Fitting a helical minibinder to the flagellar protein FlgN

The site on the bacterial flagellar protein FlgN poses a problem of mixed chemistry. Its helices display aliphatic and aromatic side chains among lysines and carboxylates, so a partner has to cover nonpolar surface without stranding charged groups away from water. The candidate here is a minibinder of 78 residues in three helices. Every structure and every change in binding described here comes from computation, and none has been measured.

The target sequence is: MENFTPGIEDMLDEKLSLYRKLNVLLKEEREFIVNIDVPSLWKSSEKKKEITKKIQKLREKILYHIEDRFGTNDMDIRSFSISYLIRTIPVPKELKIKFAKIKLAIANEKDELAQVAIDNKKYVTQYLMVIDDIMSVAVDNSKQAQYDLSGTLPGTKSTNCLIHAKV

The starting binder is: MSIRERFLRVFRRNPEAKEEFIDKYKLLRAALKELEEAASDSSDDSDDAAGLVMYFYWIALAIFFWNQFFKLIFSDDD

This is the structural model for those sequences.
């Protein structure tokens, strides 16, 4: 029974710290994306992978700690979320409030992480769209559709503008 | 000159570079699709960040390819 609740609180605090490190890395990564700094991007990706492995190991440690105190009494606790297990274990209300606060902070970091990732993806998607546009022309070499579409001017060719400029 | 025009000029001058880039582009899109599928298949609970790792590599791979693409046009200008 000793060290059960401090152990879980410490592991949840470590998990929160790891998510905060991920957020810092993703915010720094935006600069690498804008500057097309590939070496820094790869290095940052390896750091994020290591942090994610630590988060996954923390899940196993938390599950082991809970299992050690409550056993496997007809329950496969590995199939449950940590949030569910923390709410259901028989600990004092004050400790449940502490755990809930840390879990809320983790959830907020995960929400921010998702938002920063979406923003970073927008920059990358713009780069991919340029490549996609160029490749669509290169792949369609056998098409004669480069000539013009059926009367809508795409902003090319001036000699056919009379038909297209009727808009 | 626009970036599109620079790429198309390079591809006209060097059909072998064009074919190589088309092959690499197809490989890139396949790899990005696999990463997106792996990320969406992952559970988004508090203890599973594997989907985030796939998303992180999606970003890095796309930027790496973009940089290789830009190097093609700038080396041709040298």
């Amino acid at each position: 029974m000793e060290n059960f609740t401090p152990g879980i609180e410490d592991m949840l605090d470590e998990k929160l710290s790891l998510y905060r490190k991920l957020n810092v890395l993703l915010k720094e990564e935006r600069e690498f994306i804008v500057n097309i700094d590939v070496p820094s991007l790869w290095k940052s990706s390896e750091k994020k992978k290591e942090i994610t492995k630590k988060i996954q190991k923390l899940r196993e440690k938390i599950l082991y700690h809970i299992e050690d105190r409550f056993g496997t009494n007809d329950m496969d606790i590995r199939s449950f979320s940590i949030s569910y297990l923390i709410r259901t274990i028989p600990v004092p209300k004050e400790l449940k409030i502490k755990f809930a606060k840390i879990k809320l902070a983790i959830a907020n970091e995960k929400d921010e992480l998702a938002q920063v990732a979406i923003d970073n993806k927008k920059y990358v998607t713009q780069y991919l769209m340029v490549i996609d546009d160029i490749m669509s022309v290169a792949v369609d070499n056998s098409k004669q559709a480069q000539y013009d579409l059926s009367g809508t001017l795409p902003g090319t060719k001036s000699t056919n503008c009379l038909i297209h400029a009727k808009v | 000159m626009s970036i599109r025009e620079r790429f198309l000029r390079v591809f006209r001058r060097n059909p072998e570079a064009k074919e190589e880039f088309i092959d690499k582009y197809k490989l890139l899109r396949a790899a990005l699709k696999e990463l997106e599928e792996a990320a969406s298949d992952s559970s988004d609970d508090s203890d599973d960040a594997a989907g985030l790792v796939m998303y992180f590599y999606w970003i890095a791979l796309a930027i790496f390819f973009w940089n290789q693409f830009f190097k093609l046009i700038f080396s041709d200008d040298d």

Each round alters the current lead, the best design so far. Substitutions are always in the binder, and the residues that a binder side chain contacts always belong to FlgN.

The first round changes lysine 18 to valine and alanine 49 to leucine, and predicted affinity turns out higher. Val18 gives up the lysine's contact with target Ala138. In the loop before the binder's third helix, Leu49 reaches Ile55 and Gln56, where alanine met Thr52. The longer side chain plausibly buries more nonpolar surface, although neither substitution is tested alone. Both are carried forward.

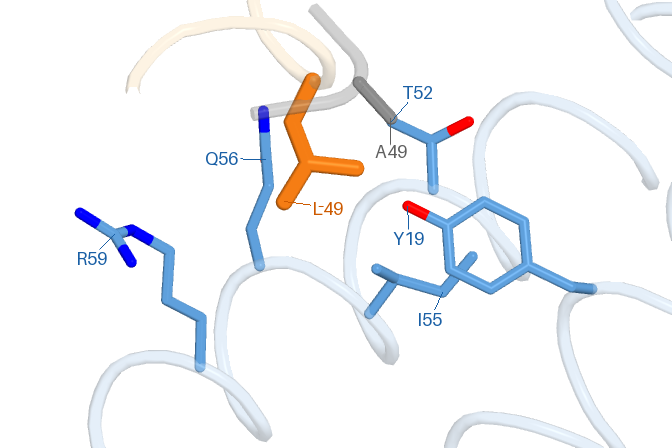
Alanine 49 to leucine near target Thr52, Ile55 and Gln56, with the old side chain gray, the new one orange and target residues blue. Here and below, any dashes link polar atoms that lie close in one sampled model; the discussion ignores those that don't recur across predictions.

The phenylalanine 56 to methionine variant is predicted to engage the target about as strongly as the current lead. The ring, on the third helix, lies against Leu22, Lys48 and Thr52, whereas methionine meets Ser45 and Lys48. Binder Tyr55 also gains hydrogen bonds to Glu29 and Asn120. A long, flexible nonpolar chain seems an adequate replacement, but the lead keeps phenylalanine.

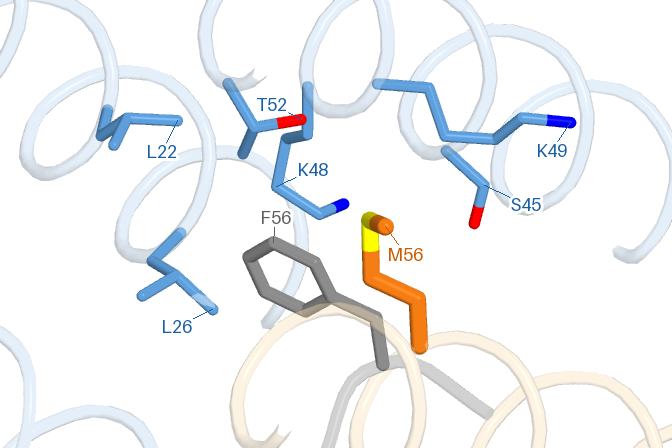
Phenylalanine 56 to methionine among target Leu22, Ser45, Lys48 and Thr52.

With phenylalanine 7 changed to leucine, computed affinity declines relative to the current lead. From the first helix, phenylalanine covers Ile134, Met135 and Ala138. Leucine loses Met135, and although binder Phe69 picks up that contact, the broad ring probably fills this nonpolar patch better. Phe7 stays.

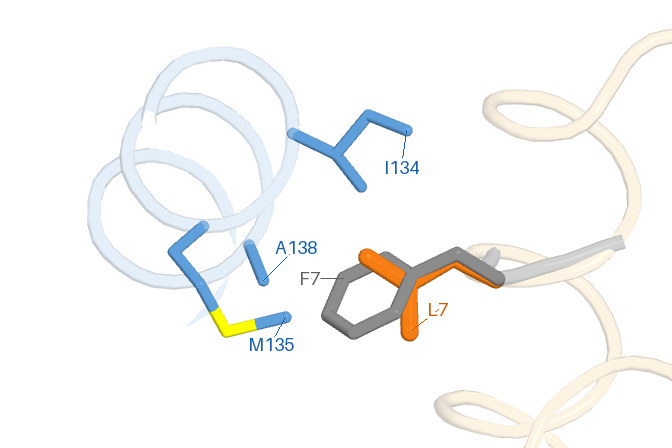
Phenylalanine 7 to leucine beside target Ile134, Met135 and Ala138, with the old binder superposed on the new pose.

Modelled affinity after changing isoleucine 63 to valine turns out higher. In the current lead, this third-helix isoleucine rests against Leu41 alone, while valine, one carbon smaller, meets Ile33, Ile36 and Leu41. Binder Phe56 also gains Leu26. The smaller branch apparently lets the helix settle into the target's aliphatic cluster, and Val63 joins the lead.

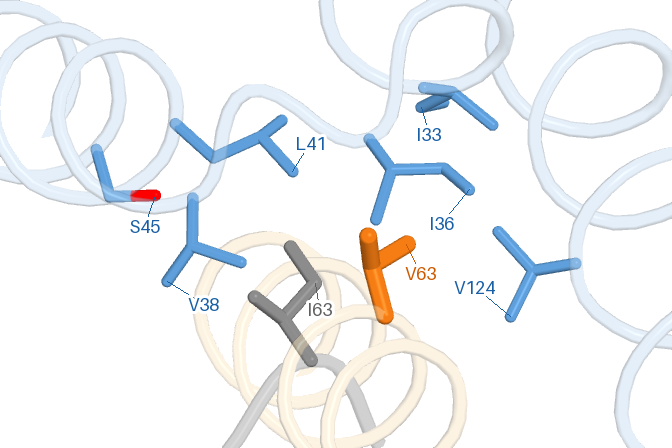
Isoleucine 63 to valine among target Ile33, Ile36 and Leu41.

A variant combining valine 18 to lysine with alanine 60 to lysine is expected to bind about as well as the current lead. The restored Lys18 only grazes Ala138. Lys60 lies against Trp42 as alanine did, but binder Tyr57 loses Trp42, Ser45 and its hydrogen bond to Glu46. New contacts from binder Phe64 and Phe65 may compensate. Neither substitution is kept.

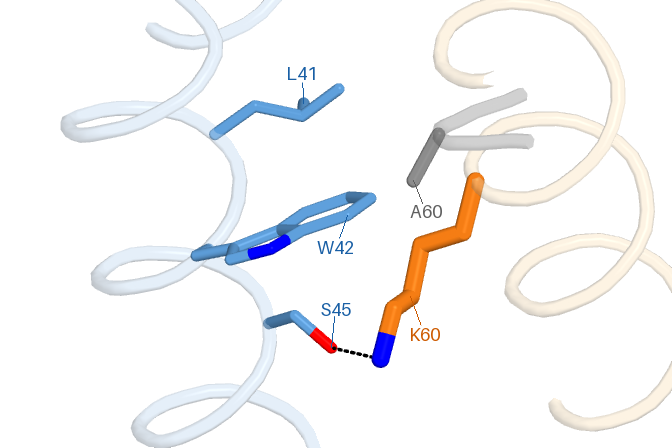
Alanine 60 to lysine beside target Leu41, Trp42 and Ser45.

In silico, changing alanine 60 to leucine and phenylalanine 64 to isoleucine leaves affinity on par with the current lead. Leu60 adds Leu41 to its contact with Trp42, and position 64 trades Val38 for Trp42. Binder Tyr57 again loses the same partners, suggesting that extra bulk here merely exchanges one set of contacts for another. The lead stands.

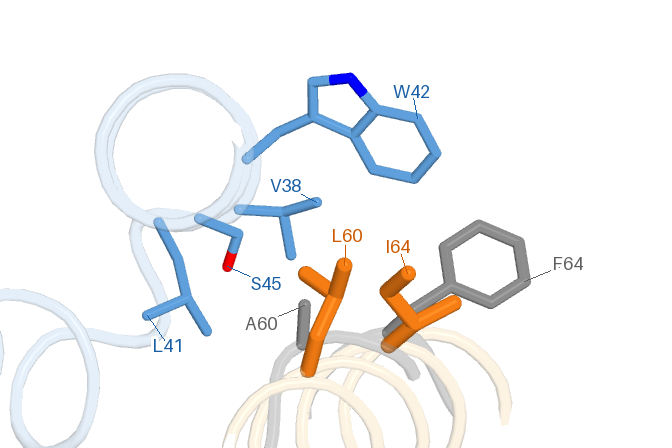
Alanine 60 to leucine and phenylalanine 64 to isoleucine near target Val38, Leu41 and Trp42.

Predicted affinity following isoleucine 59 to methionine and alanine 62 to leucine turns out far lower. Met59 retains Ile33 and Val124, and Leu62 adds Val124 to alanine's contact with Leu128. Elsewhere, however, binder Tyr25 loses its hydrogen bond to the Leu128 backbone, and binder Tyr57 leaves Trp42 and Ser45. Longer side chains midway along the third helix may wedge the surfaces apart. The pair is dropped.

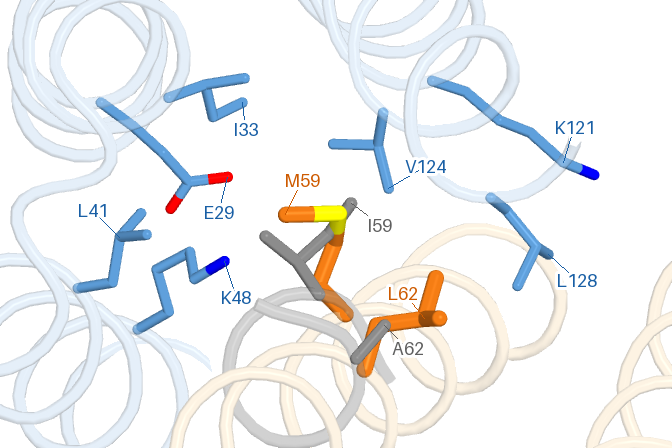
Isoleucine 59 to methionine and alanine 62 to leucine facing target Ile33, Val124 and Leu128.

The variant with arginine 29 to histidine and phenylalanine 56 to valine is predicted to engage FlgN far less strongly than the current lead. Arg29 had rested on Leu128 and formed a salt bridge with Asp132, while Phe56 covered Leu22, Leu26 and Lys48. The variant cannot be placed reliably, so its contacts are unknown. Histidine is short and mostly neutral, and valine has little reach, so either could be responsible. Both are discarded.

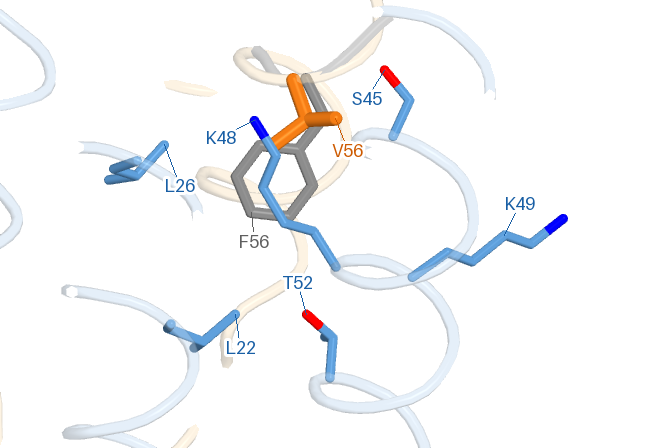
Phenylalanine 56 to valine with target Leu22, Leu26 and Lys48.

On changing phenylalanine 7 to isoleucine and leucine 32 to alanine, computed affinity declines. Isoleucine, like leucine before it, keeps Ile134 and Ala138 but misses Met135, which binder Tyr25 also loses. Position 32 only brushes the target, at Leu128 before and Lys121 after. The earlier result makes the missing ring the likelier cause, without excluding an effect of Ala32. The lead is unchanged.

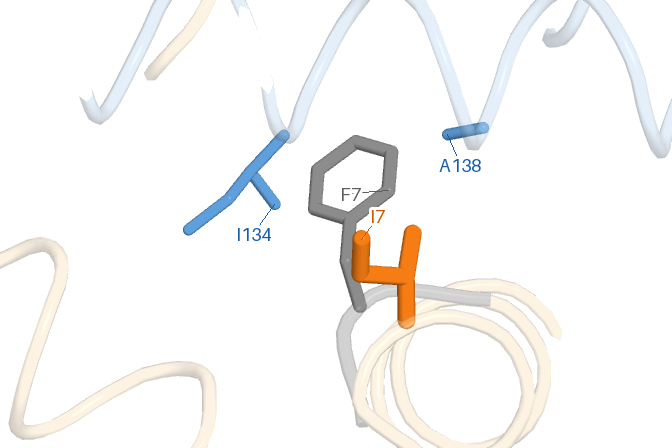
Phenylalanine 7 to isoleucine beside target Ile134 and Ala138, with the old binder superposed on the new pose.

Modelled affinity after changing serine 75 to tyrosine is essentially unchanged. Near the end of the third helix, neither side chain makes lasting contact with FlgN, so the added ring presumably has nothing to bury itself against. Serine remains.

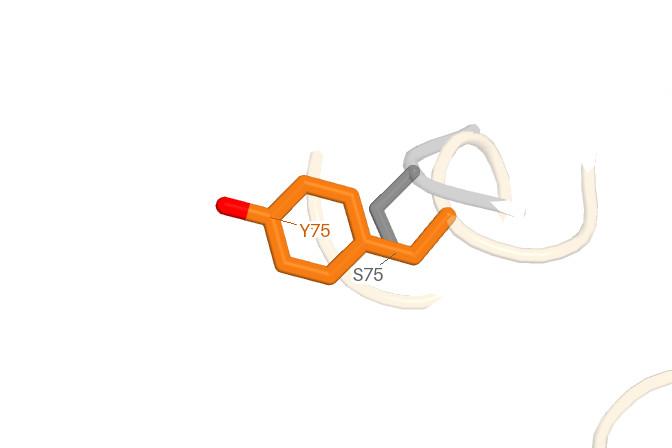
Serine 75 to tyrosine, with no target residue near enough to be drawn.

The variant with phenylalanine 21 to threonine and asparagine 67 to phenylalanine is expected to bind less strongly than the current lead. On the second helix, Phe21 covered Ile131 and Met135, whereas threonine scarcely reaches Met135. Position 67 moves from Ile36 to Val38, and binder Arg29 and Tyr57 lose packing. A small polar residue at 21 or a bulky one at 67 might disturb the fit, and neither is adopted.

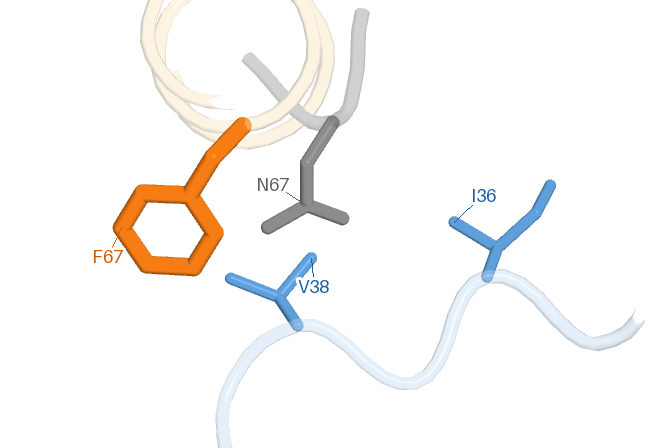
Asparagine 67 to phenylalanine beside target Ile36 and Val38.

In silico, the arginine 29 to lysine variant's affinity is on par with the current lead. Lysine gives up the packing against Leu128 but preserves the salt bridge to Asp132, and binder Asp45 gains one with Arg59. A positive charge on a long side chain appears sufficient here. Arginine is retained.

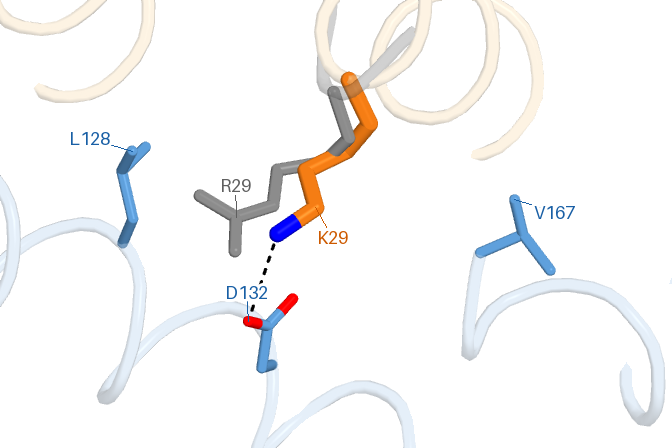
Arginine 29 to lysine near target Leu128 and Asp132.

Predicted affinity following phenylalanine 21 to leucine and tryptophan 58 to phenylalanine turns out about the same. Leu21 loses Ile131 and only skims Met135. Phe58 lightly touches Val124 and Leu128, where tryptophan pressed against both and Lys121. Gains elsewhere, including a backbone hydrogen bond between binder Asp44 and target Lys110, may offset the looser packing. Neither original ring seems indispensable, though the lead keeps both.

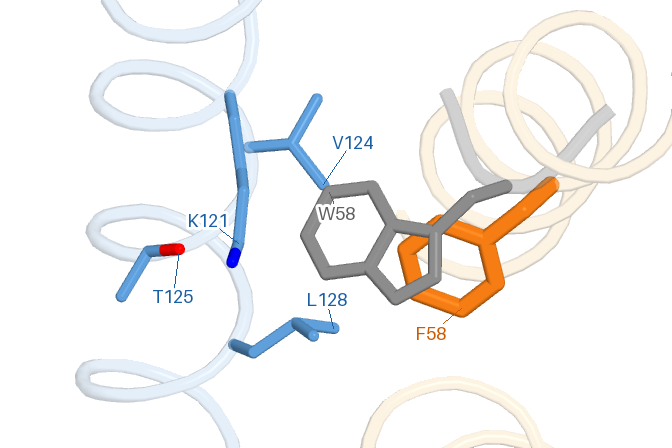
Tryptophan 58 to phenylalanine facing target Lys121, Val124 and Leu128.

The variant with tyrosine 25 to lysine and asparagine 67 to phenylalanine is modelled as binding far less strongly than the current lead. Tyr25 lay across Leu128, Ile131, Asp132 and Met135, hydrogen bonding to Asp132 and the Leu128 backbone. Lysine keeps Met135 and forms a salt bridge with Asp132, Phe67 again exchanges Ile36 for Val38, and the binder shifts on the target. Since the earlier Phe67 variant suffered less, an ion pair probably cannot replace tyrosine's ring and hydroxyl, though that substitution is not isolated. Both are rejected.

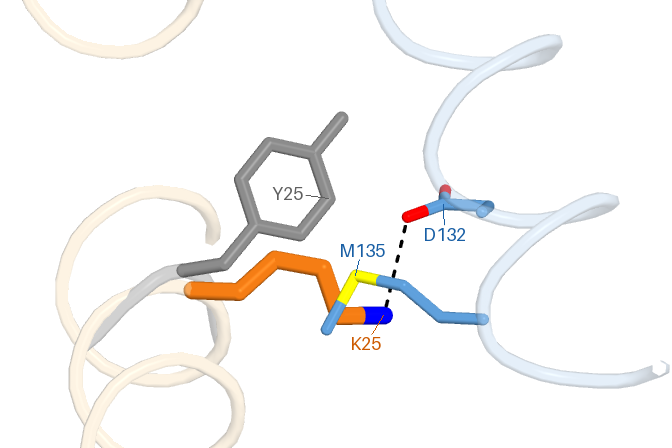
Tyrosine 25 to lysine beside target Asp132 and Met135, with the old binder superposed on the new pose.

With tyrosine 55 changed to arginine and asparagine 67 to glycine, computed affinity stays level with the current lead. Tyr55 lay against Ala117 and Lys121 and hydrogen bonded to the Ala117 backbone. Arginine retains only a glancing contact with Ala117, and glycine loosens asparagine's contact with Ile36. The contacts do not explain why these losses cost so little. The lead is retained.

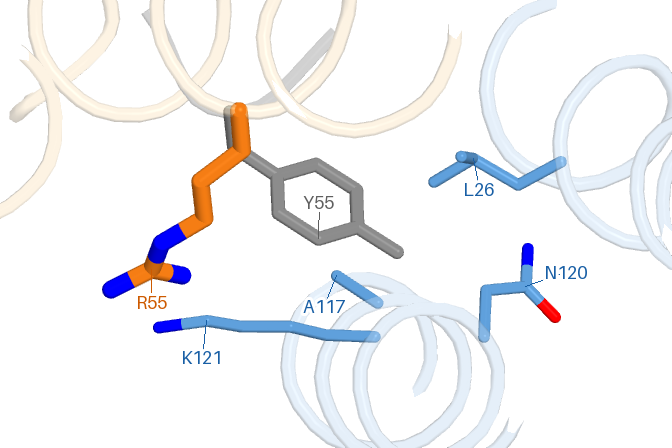
Tyrosine 55 to arginine near target Ala117, Asn120 and Lys121.

Predicted affinity following isoleucine 3 to leucine and alanine 39 to leucine turns out higher. Position 3 meets Ile134 before and after, and position 39 has no stable target partner in either form. Binder Arg4, however, gains a salt bridge to Asp133 and packing against Ile134, while binder Leu8 reaches Val137. The first helix may be better seated, perhaps because leucine suits a helix better than isoleucine, but the credit cannot be divided. Both substitutions are kept.

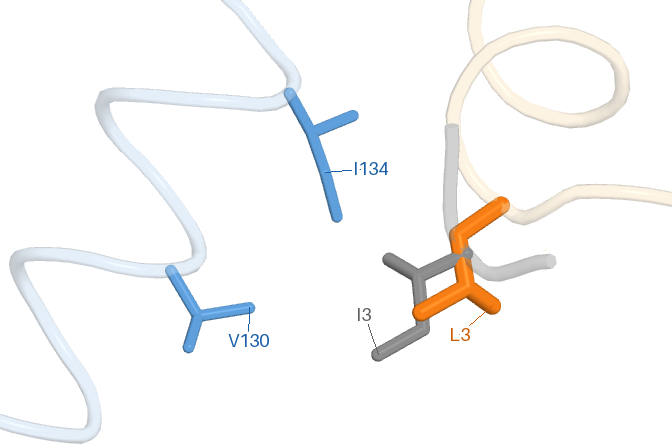
Isoleucine 3 to leucine beside target Val130 and Ile134.

This variant is the best overall, carrying Leu3, Val18, Leu39, Leu49 and Val63. It is predicted to bind far better than the starting design, and its interface is modelled with confidence.

The final binder is: MSLRERFLRVFRRNPEAVEEFIDKYKLLRAALKELEEALSDSSDDSDDLAGLVMYFYWIALAVFFWNQFFKLIFSDDD

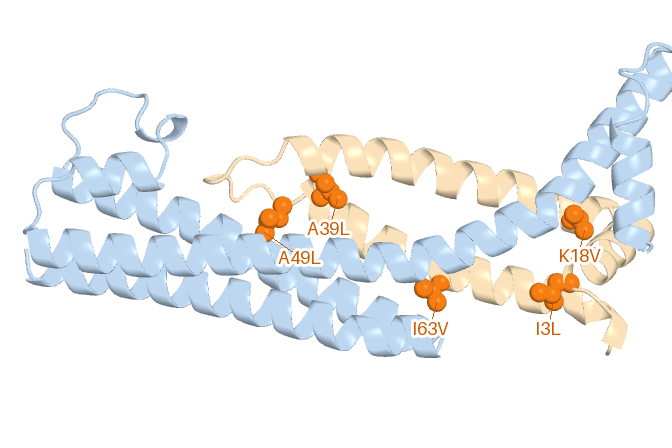
The final complex, with FlgN pale blue, the binder pale orange and side chains that differ from the start as orange spheres.

The predictions favor a binder that matches FlgN's nonpolar surfaces in size and shape and adds well-placed polar groups. Along target Leu128 to Ala138, they favor phenylalanine at binder position 7, tyrosine at 25 for both packing and hydrogen bonding, and arginine or lysine at 29 opposite Asp132. Leucines at binder positions 3 and 49, facing Ile134 and Ile55, each belong to a favorable pair. On the third helix, the preference is for phenylalanine or methionine at 56, the existing isoleucine and alanine at 59 and 62, and valine at 63 against target Ile33, Ile36 and Leu41.

Binder positions 55, 58, 60, 64 and 75 tolerate the replacements tried, without predicted gain. The predictions disfavor an aliphatic residue at 7 and the two pairs containing Phe67, especially the one that removes Tyr25. They also weigh heavily against lengthening 59 and 62 together or shortening 29 and 56 together.